# Nanobody variants against a bacterial tRNA-specific adenosine deaminase

Target, a tRNA-specific adenosine deaminase from Gammaproteobacteria: MYEIENVDTIWMRHAIALAAHAEIIGEISVGAVLIQNGKLISYGWNSSIICHDPSAHAEIVALRTGGKVLGNYRLLGTTLYVTLEPCMMCIGAIIHARVYRLVCGAKNSKTEQRSWLKNTLRHPMNNHHVFLTTGVLEKECAYQLNKFFKRQRKT

Starting nanobody: EVQLVESGGGLVQPGGSLRLSCAASGFDFSSYLMSWVRQAPGKGLEWVATISGLFDITDYVDSVKGRFTISRDNAKKSLYLQMNSLRAEDTAVYYCAKVETEGGRFSADYRGQGTLVTVSS

This is the structural model for those sequences.
């Protein structure tokens, strides 16, 4: 078995490309891709503003589409890549969907979310464990998000 | 069943160019990352380049950046490697590989039989 370096990096760049689309249409620059056994199952970008849907985060869009593609609300054996560490709502959805692994780019700048994120995913009351990887292309993801917020201060 | 067939190798002088091709079948080609890996005589496998199925997002090993270009044609289920400014150290058997990931790793269990590239004056 041979390991190709930086597979997580390539999928995160895929998520970054989706986040750039969100920025173009006036959304928060967050993108997500859902992978199963190396296959791209689904993807999403933030759609909360244009859909008037507070739950339409990139992660939720990707999970919903993934459920349709796999024909199951349990998304077993999947890895979810997201450009920004998820909020509480999305963490709950990720656990409920039985996602195997979560890979994150940028930190949430408002909290020490990384410690909270790890502890929430490992909480003893959960009946499913999600493996966590953070910091993949962190600077690129953070730059993209900061660019969006700079523009929004003018409105 | 997954099948990958590489072609386009040969003998070329330093500074020359070659274009490798890989015909893929038996899987949903556009949904997977695809890679070129190579094995120089007496050495282990070396990753060369990877390309995504959508958006054509690429990455290369440092030693080939600016000289090699990976590309794909999803309609033809084909993967390509354009190799320019070839050097003696590029001499290797080149393999087309379907990338499968588990825990952030890939397995090269799905690769073809390879095509030999020899760079010699």
């Amino acid at each position: 078995m041979y390991e190709i370096e930086n597979v997580d990096t390539i999928w995160m760049r895929h998520a970054i490309a989706l986040a750039a689309h969100a920025e173009i249409i006036g959304e928060i620059s967050v993108g997500a891709v859902l992978i199963q056994n190396g296959k791209l199952i689904s993807y999403g970008w933030n759609s909360s503003i244009i859909c008037h849907d507070p739950s339409a985060h990139a992660e939720i869009v990707a999970l919903r589409t993934g459920g349709k593609v796999l024909g199951n609300y349990r998304l077993l054996g999947t890895t979810l890549y997201v450009t920004l560490e998820p909020c509480m709502m999305c963490i709950g959805a990720i656990i409920h969907a039985r996602v195997y692994r979560l890979v994150c780019g940028a930190k949430n700048s408002k909290t020490e979310q990384r410690s909270w994120l790890k502890n929430t995913l490992r909480h003893p009351m959960n009946n499913h464990h999600v493996f966590l990887t953070t910091g993949v292309l962190e600077k690129e993801c953070a730059y993209q998000l900061n660019k969006f917020f700079k523009r929004q201060r003018k409105t | 069943e997954v099948q990958l067939v590489e072609s386009g190798g040969g003998l070329v002088q330093p500074g020359g160019s070659l274009r490798l091709s890989c015909a893929a079948s038996g899987f949903d080609f556009s949904s997977y990352l695809m890679s070129w890996v190579r094995q120089a005589p007496g050495k282990g496998l070396e990753w060369v380049a990877t390309i995504s199925g959508l958006f054509d997002i690429t990455d290369y090993v440092d030693s080939v950046k600016g000289r090699f270009t990976i590309s794909r044609d999803n309609a033809k289920k084909s993967l390509y490697l354009q190799m320019n400014s070839l050097r003696a150290e590029d001499t290797a058997v080149y393999y087309c590989a379907k990338v499968e990931t588990e825990g952030g790793r890939f397995s090269a269990d799905y690769r073809g039989q390879g095509t030999l590239v020899t760079v010699s004056s």

The site includes the target's N-terminal tail (M1 to I4), the helix that follows (V7 to L18), and a turn leading into a strand (N37 to L40). Broadly, the nanobody's CDR3 and framework meet the tail, CDR2 lies against the helix, and CDR1 spans helix and turn. Residues are numbered sequentially along each chain, not by an antibody scheme.

All structures and binding outcomes here are predicted by computation, not measured. Each variant is made from, and compared with, the best design so far, called the parent. Mutations are always in the nanobody.

1. Problem: I57 in CDR2 rests against target R13 and H14. Is I57L a neutral change as far as predicted binding goes? Solution: No, it is detrimental, and the parent stays. The variant has no reliable modelled placement, so its contacts are unknown. Since leucine matches isoleucine in size and hydrophobicity, the position of the branch may matter here.

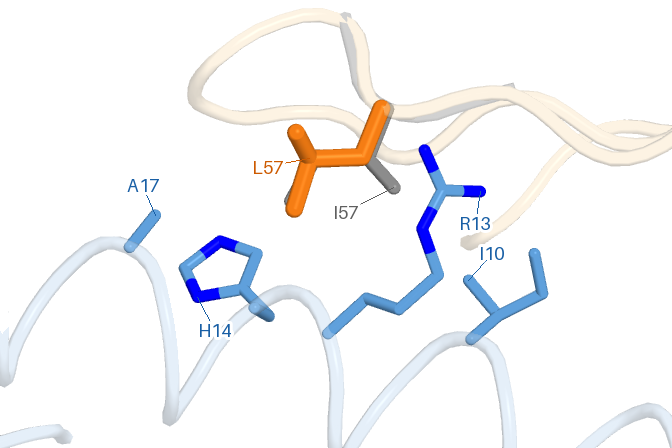
I57L, with the old side chain in gray, the new one in orange, and target I10, R13, H14 and A17 in blue. Throughout, dashed lines are the polar contacts of just the one model drawn; some don't hold up in repeat predictions, and the text doesn't count them.

2. Problem: Y32 in CDR1 lies over target G38 and K39. Is Y32H predicted to strengthen or weaken binding? Solution: It is predicted to weaken it greatly, so Y32 stays. No trustworthy complex emerges. Histidine's smaller, more polar ring probably covers the glycine backbone and the lysine's carbon chain less well.

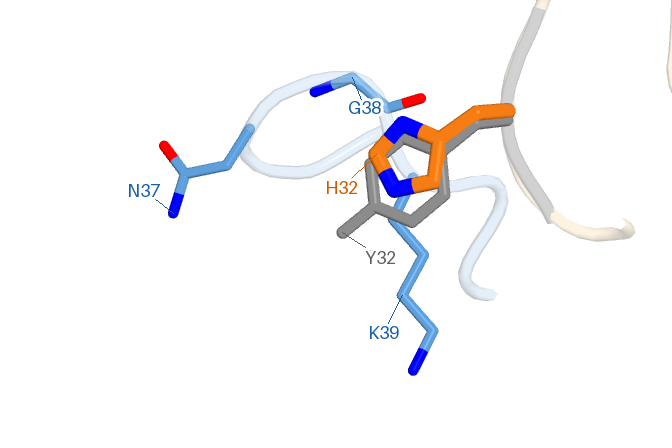
Y32H beside target N37, G38 and K39.

3. Problem: L54 in CDR2 touches target H14 and L40. Does L54S show enhanced predicted affinity over the parent? Solution: No, it is sharply diminished, and L54 is retained. How this variant would dock is uncertain. Small, polar serine likely cannot supply the hydrophobic bulk that leucine places between the target's helix and strand.

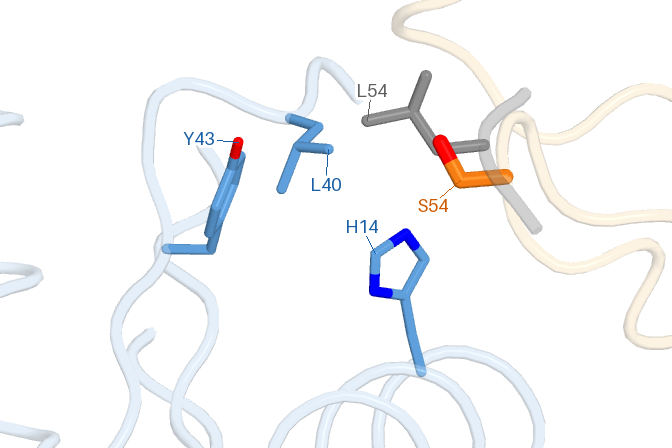
L54S with target H14, L40 and Y43.

4. Problem: D59 in CDR2 sits against target I10. Is D59F expected to be neutral for binding? Solution: No, it is highly detrimental and is dropped. Phenylalanine might seem a natural partner for isoleucine, yet the prediction settles on no convincing arrangement. The ring may be too bulky, or the charge may matter, but no contacts are available to decide.

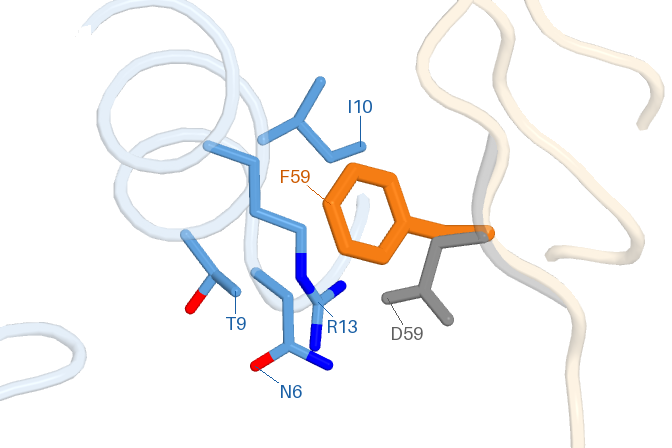
D59F laid onto the parent's pose, near target N6, T9, I10 and R13.

5. Problem: S35 in CDR1 grazes target I4, while R105 in CDR3 lies against target E3 and forms a salt bridge with it. Is S35A+R105G predicted to strengthen or weaken binding? Solution: It is predicted to weaken it, and neither mutation is kept. A35 makes no consistent contact, G105 only brushes target I4 and V7, and framework L45 leaves target Y2. Losing the hold on target E3 is a plausible cause, though the two mutations cannot be separated.

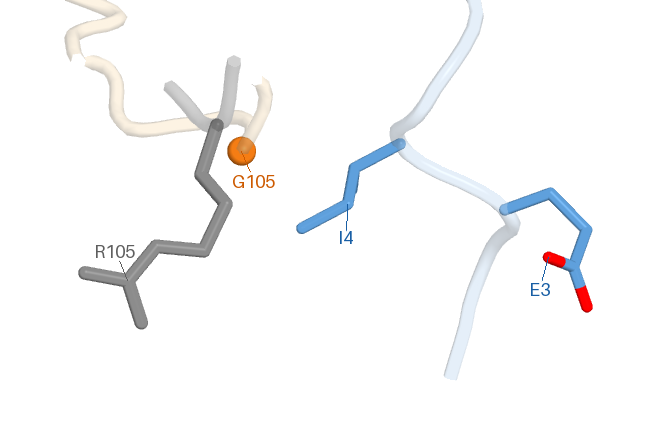
R105G with target E3 and I4.

6. Problem: L33 in CDR1 nestles against target I10 and W11. Does L33N improve on the parent's predicted affinity? Solution: No, it falls steeply, and the parent stands. The binding geometry is left unresolved. Asparagine is close to leucine in size, which suggests that its polar amide is what suits this hydrophobic patch poorly.

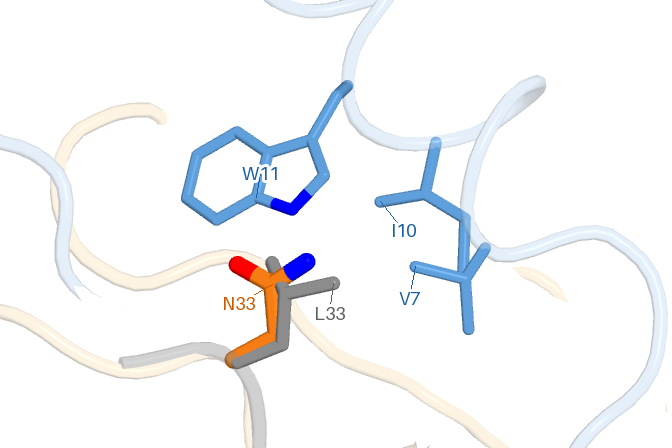
L33N laid onto the parent's pose, near target V7, I10 and W11.

7. Problem: The same L33, against target I10 and W11, now becomes aromatic. Is L33Y neutral for predicted binding? Solution: No, it is strongly detrimental, so leucine remains. Again there is no dependable model of the complex. Taken with L33N, this suggests a snug space that needs a nonpolar side chain of moderate size.

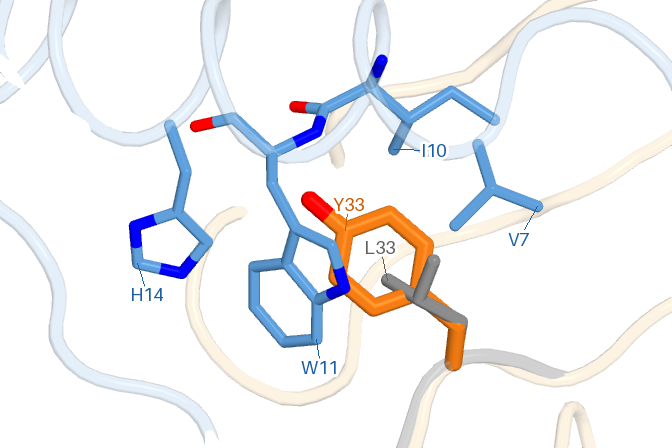
L33Y laid onto the parent's pose, near target V7, I10, W11 and H14.

8. Problem: Y32 covers target G38 and the positively charged K39. Is Y32E predicted to tighten or loosen binding? Solution: It is predicted to loosen it severely and is discarded. The nanobody cannot be placed with confidence. Both replacements at this position point to tyrosine's broad ring being worth more than a possible charge pair.

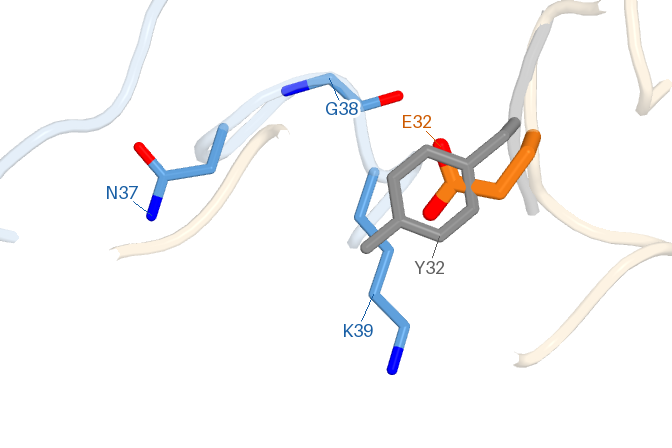
Y32E laid onto the parent's pose, near target N37, G38 and K39.

9. Problem: S107 in CDR3 makes only glancing contact with target M1 and Y2. Does S107I show enhanced computed affinity over the parent? Solution: Yes, greatly enhanced, and this variant becomes the parent. I107 packs against target M1, Y2 and E3. Neighboring F106 gives up target Y2 but gains a backbone hydrogen bond with target I4, while L33 reaches target V7 and T101 reaches target N37. The larger hydrophobic side chain probably helps seat the tail along CDR3.

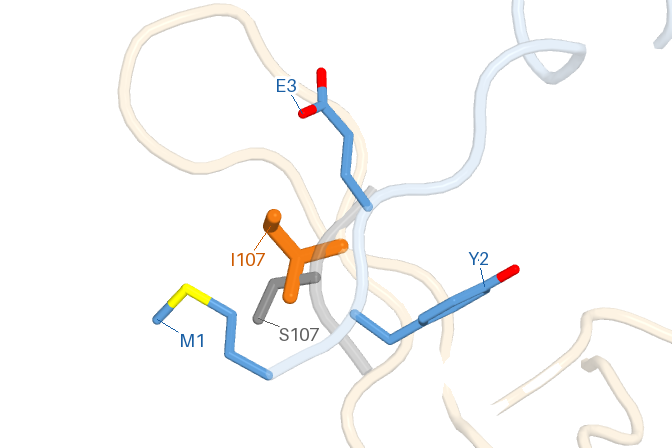
S107I with target M1, Y2 and E3.

10. Problem: F55 in CDR2 covers target H14, A17 and L18. Is F55S a neutral change for modelled binding? Solution: No, it is very detrimental and is not carried forward. S55 has no stable contact with the target. In addition, L54 loses target H14 and Y43, and L33 loses target V7. The ring appears to anchor CDR2 on the helix, supporting other contacts as well as its own.

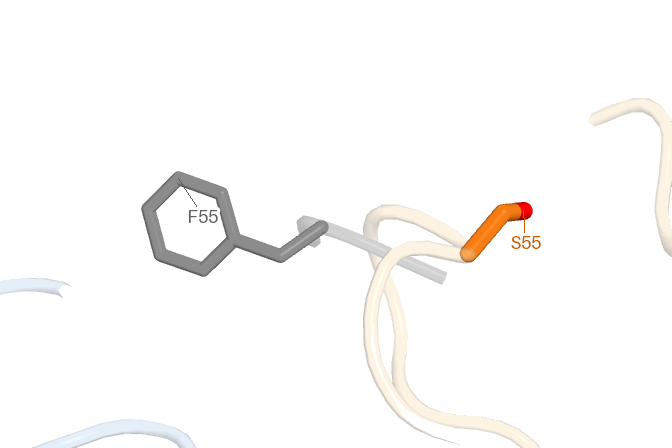
F55S, with the parent laid onto the variant's pose and no target residue near enough to draw.

11. Problem: R105 forms its salt bridge with target E3. Is R105K predicted to strengthen or weaken binding? Solution: Neither; predicted binding stays about the same, and the parent is unchanged. K105 still lies against target E3, without the salt bridge, and F106 loses a contact with target D8. The bridge itself therefore seems dispensable when a long, positive side chain remains.

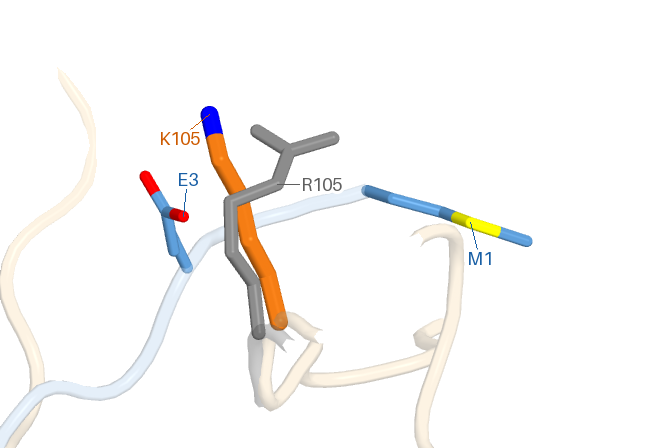
R105K with target M1 and E3.

12. Problem: E100 in CDR3 lightly touches target N37 and G38. Does E100S raise predicted affinity above the parent's? Solution: Yes, and it joins S107I in the new parent. S100 touches the same residues just as lightly. Elsewhere, F106 gains target W11 and loses target D8, L54 loses target L40, and I107 loses target E3. The local contacts do not explain the gain, though shedding bulk or charge may let CDR3 settle differently.

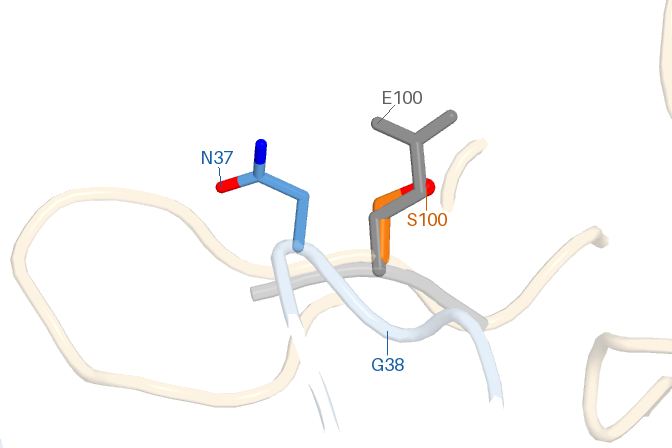
E100S beside target N37 and G38.

13. Problem: S31 in CDR1 touches target K39 and shares a backbone hydrogen bond with target L40. Is S31R neutral as far as predicted binding goes? Solution: Yes, neutral, so S31 stays. R31 preserves both interactions, and also packs against target L40 and makes another hydrogen bond to its backbone. The cost of ordering a long, flexible side chain may cancel these additions.

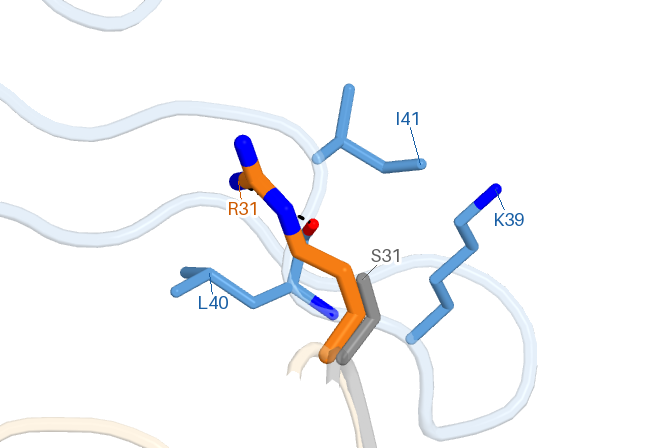
S31R with target K39, L40 and I41.

14. Problem: In the current parent, L54 rests on target H14 and hydrogen-bonds to it through its own backbone. Is L54I expected to strengthen or weaken binding? Solution: Neither; the prediction is about level, and L54 remains. I54 still contacts target H14, although its backbone bond and a hydrogen bond from binder S52 to that histidine disappear. Set beside L54S, this suggests that hydrophobic bulk matters more here than exact shape.

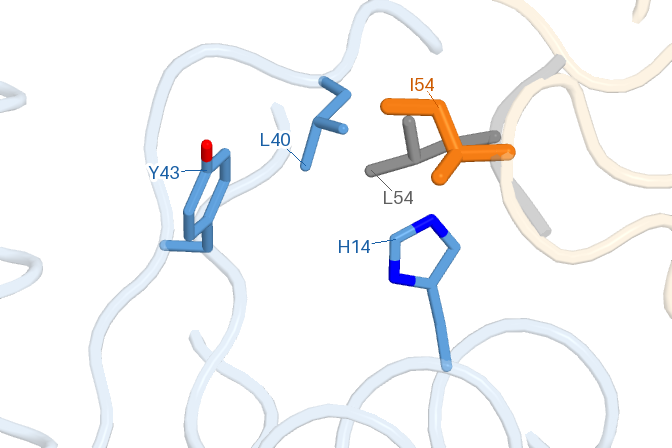
L54I with target H14, L40 and Y43.

15. Problem: E102 in CDR3 lies against target M1. Does the charge reversal E102R give enhanced predicted affinity? Solution: No, it is comparable, and the parent stands. R102 also contacts target M1, while binder S52 loses its hydrogen bond to target H14. Either side chain can probably offer its carbon stem to the methionine, whatever the charge at its tip.

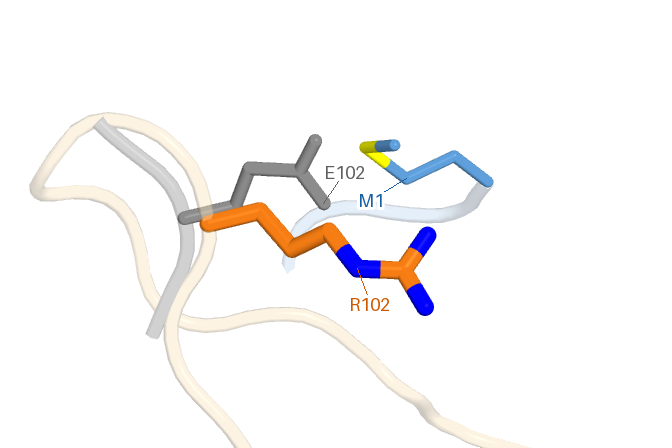
E102R beside target M1.

16. Problem: F55 covers target H14, A17 and L18, while F106 contacts target V7 and W11 and pairs its backbone with target I4. Is F55Y+F106Y neutral for computed binding? Solution: No, it is beneficial, and both mutations enter the parent. Y55 keeps the same helix contacts. Y106 retains target V7 and the backbone bond, loses target W11, and gains a hydrogen bond to target Y81. Binder V37 also leaves target Y2, and S52 loses its bond to target H14. The new hydrogen bond could explain the gain, but neither mutation is tested alone.

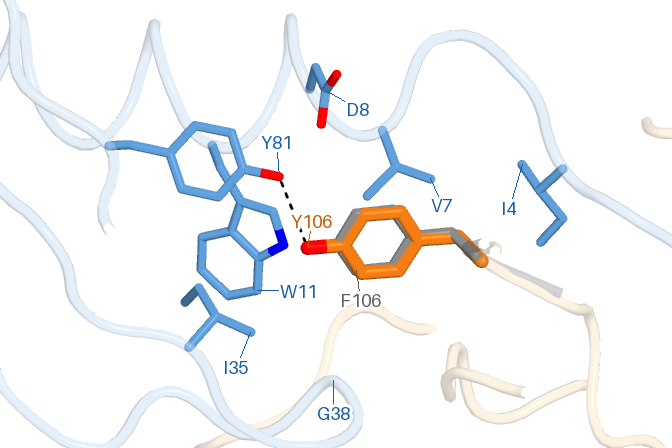
F106Y among target I4, V7, D8, W11, I35, G38 and Y81.

17. Problem: S52 in CDR2 skims target I10, and I107 presses on target M1 and Y2. Is S52Y+I107R predicted to strengthen or weaken binding? Solution: It is predicted to weaken it greatly, and both are dropped. Y52 contacts target W11, H14 and L40. R107 keeps target M1 but trades Y2 for E3, and framework W47 loses its backbone hydrogen bond to target Y2. A loosened tail or crowding at the helix could be responsible, and the pair does not reveal which.

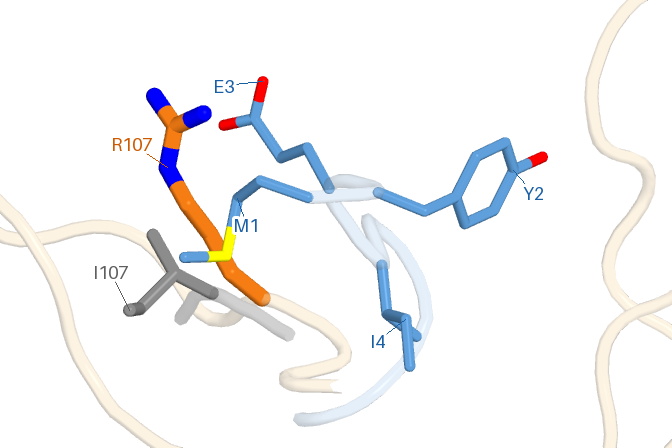
I107R with target M1, Y2, E3 and I4.

18. Problem: I57 still lies across target R13 and H14. Does I57T show enhanced modelled affinity over the parent? Solution: No, it is diminished, so I57 stays. T57 reaches only target R13, and binder T101 loses a hydrogen bond to target N37. Threonine branches like isoleucine but is shorter and polar. Together with I57L, this suggests that both shape and hydrophobic reach count.

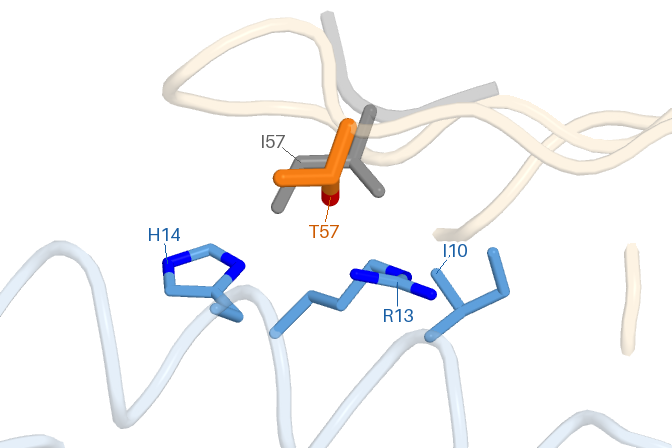
I57T with target I10, R13 and H14.

The best design overall is variant 16, which carries F55Y+E100S+F106Y+S107I. It has a confidently modelled interface and is predicted to bind far better than the starting nanobody.

Final sequence: EVQLVESGGGLVQPGGSLRLSCAASGFDFSSYLMSWVRQAPGKGLEWVATISGLYDITDYVDSVKGRFTISRDNAKKSLYLQMNSLRAEDTAVYYCAKVSTEGGRYIADYRGQGTLVTVSS

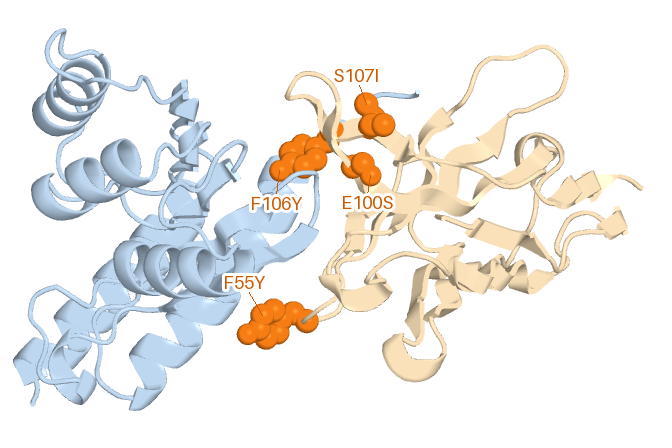
The final complex, with the target in pale blue, the nanobody in pale orange and the side chains that differ from the start as orange spheres.

Against this target, the predictions favor a binder that holds tail, helix and turn together. At the tail, they favor hydrophobic I107 on target M1 and Y2, flanked by backbone hydrogen bonds from Y106 to target I4 and from A108 to target Y2, with framework L45 and W47 in support. Arginine or lysine serves at binder position 105, beside target E3.

Along the helix, they favor leucine at binder position 33, leucine or isoleucine at 54, an aromatic ring at 55 and isoleucine at 57. Tyrosines at 55 and 106 are favored as a pair. At the turn, they favor tyrosine at 32 and serine over glutamate at 100, while binder D28, never varied, forms a salt bridge with target K39. Positions 31 and 102 accept arginine without benefit.

The predictions argue against small polar residues at the hydrophobic helix contacts, aromatic bulk at 33 or 59, histidine or glutamate at 32, and the pairs S35A+R105G and S52Y+I107R.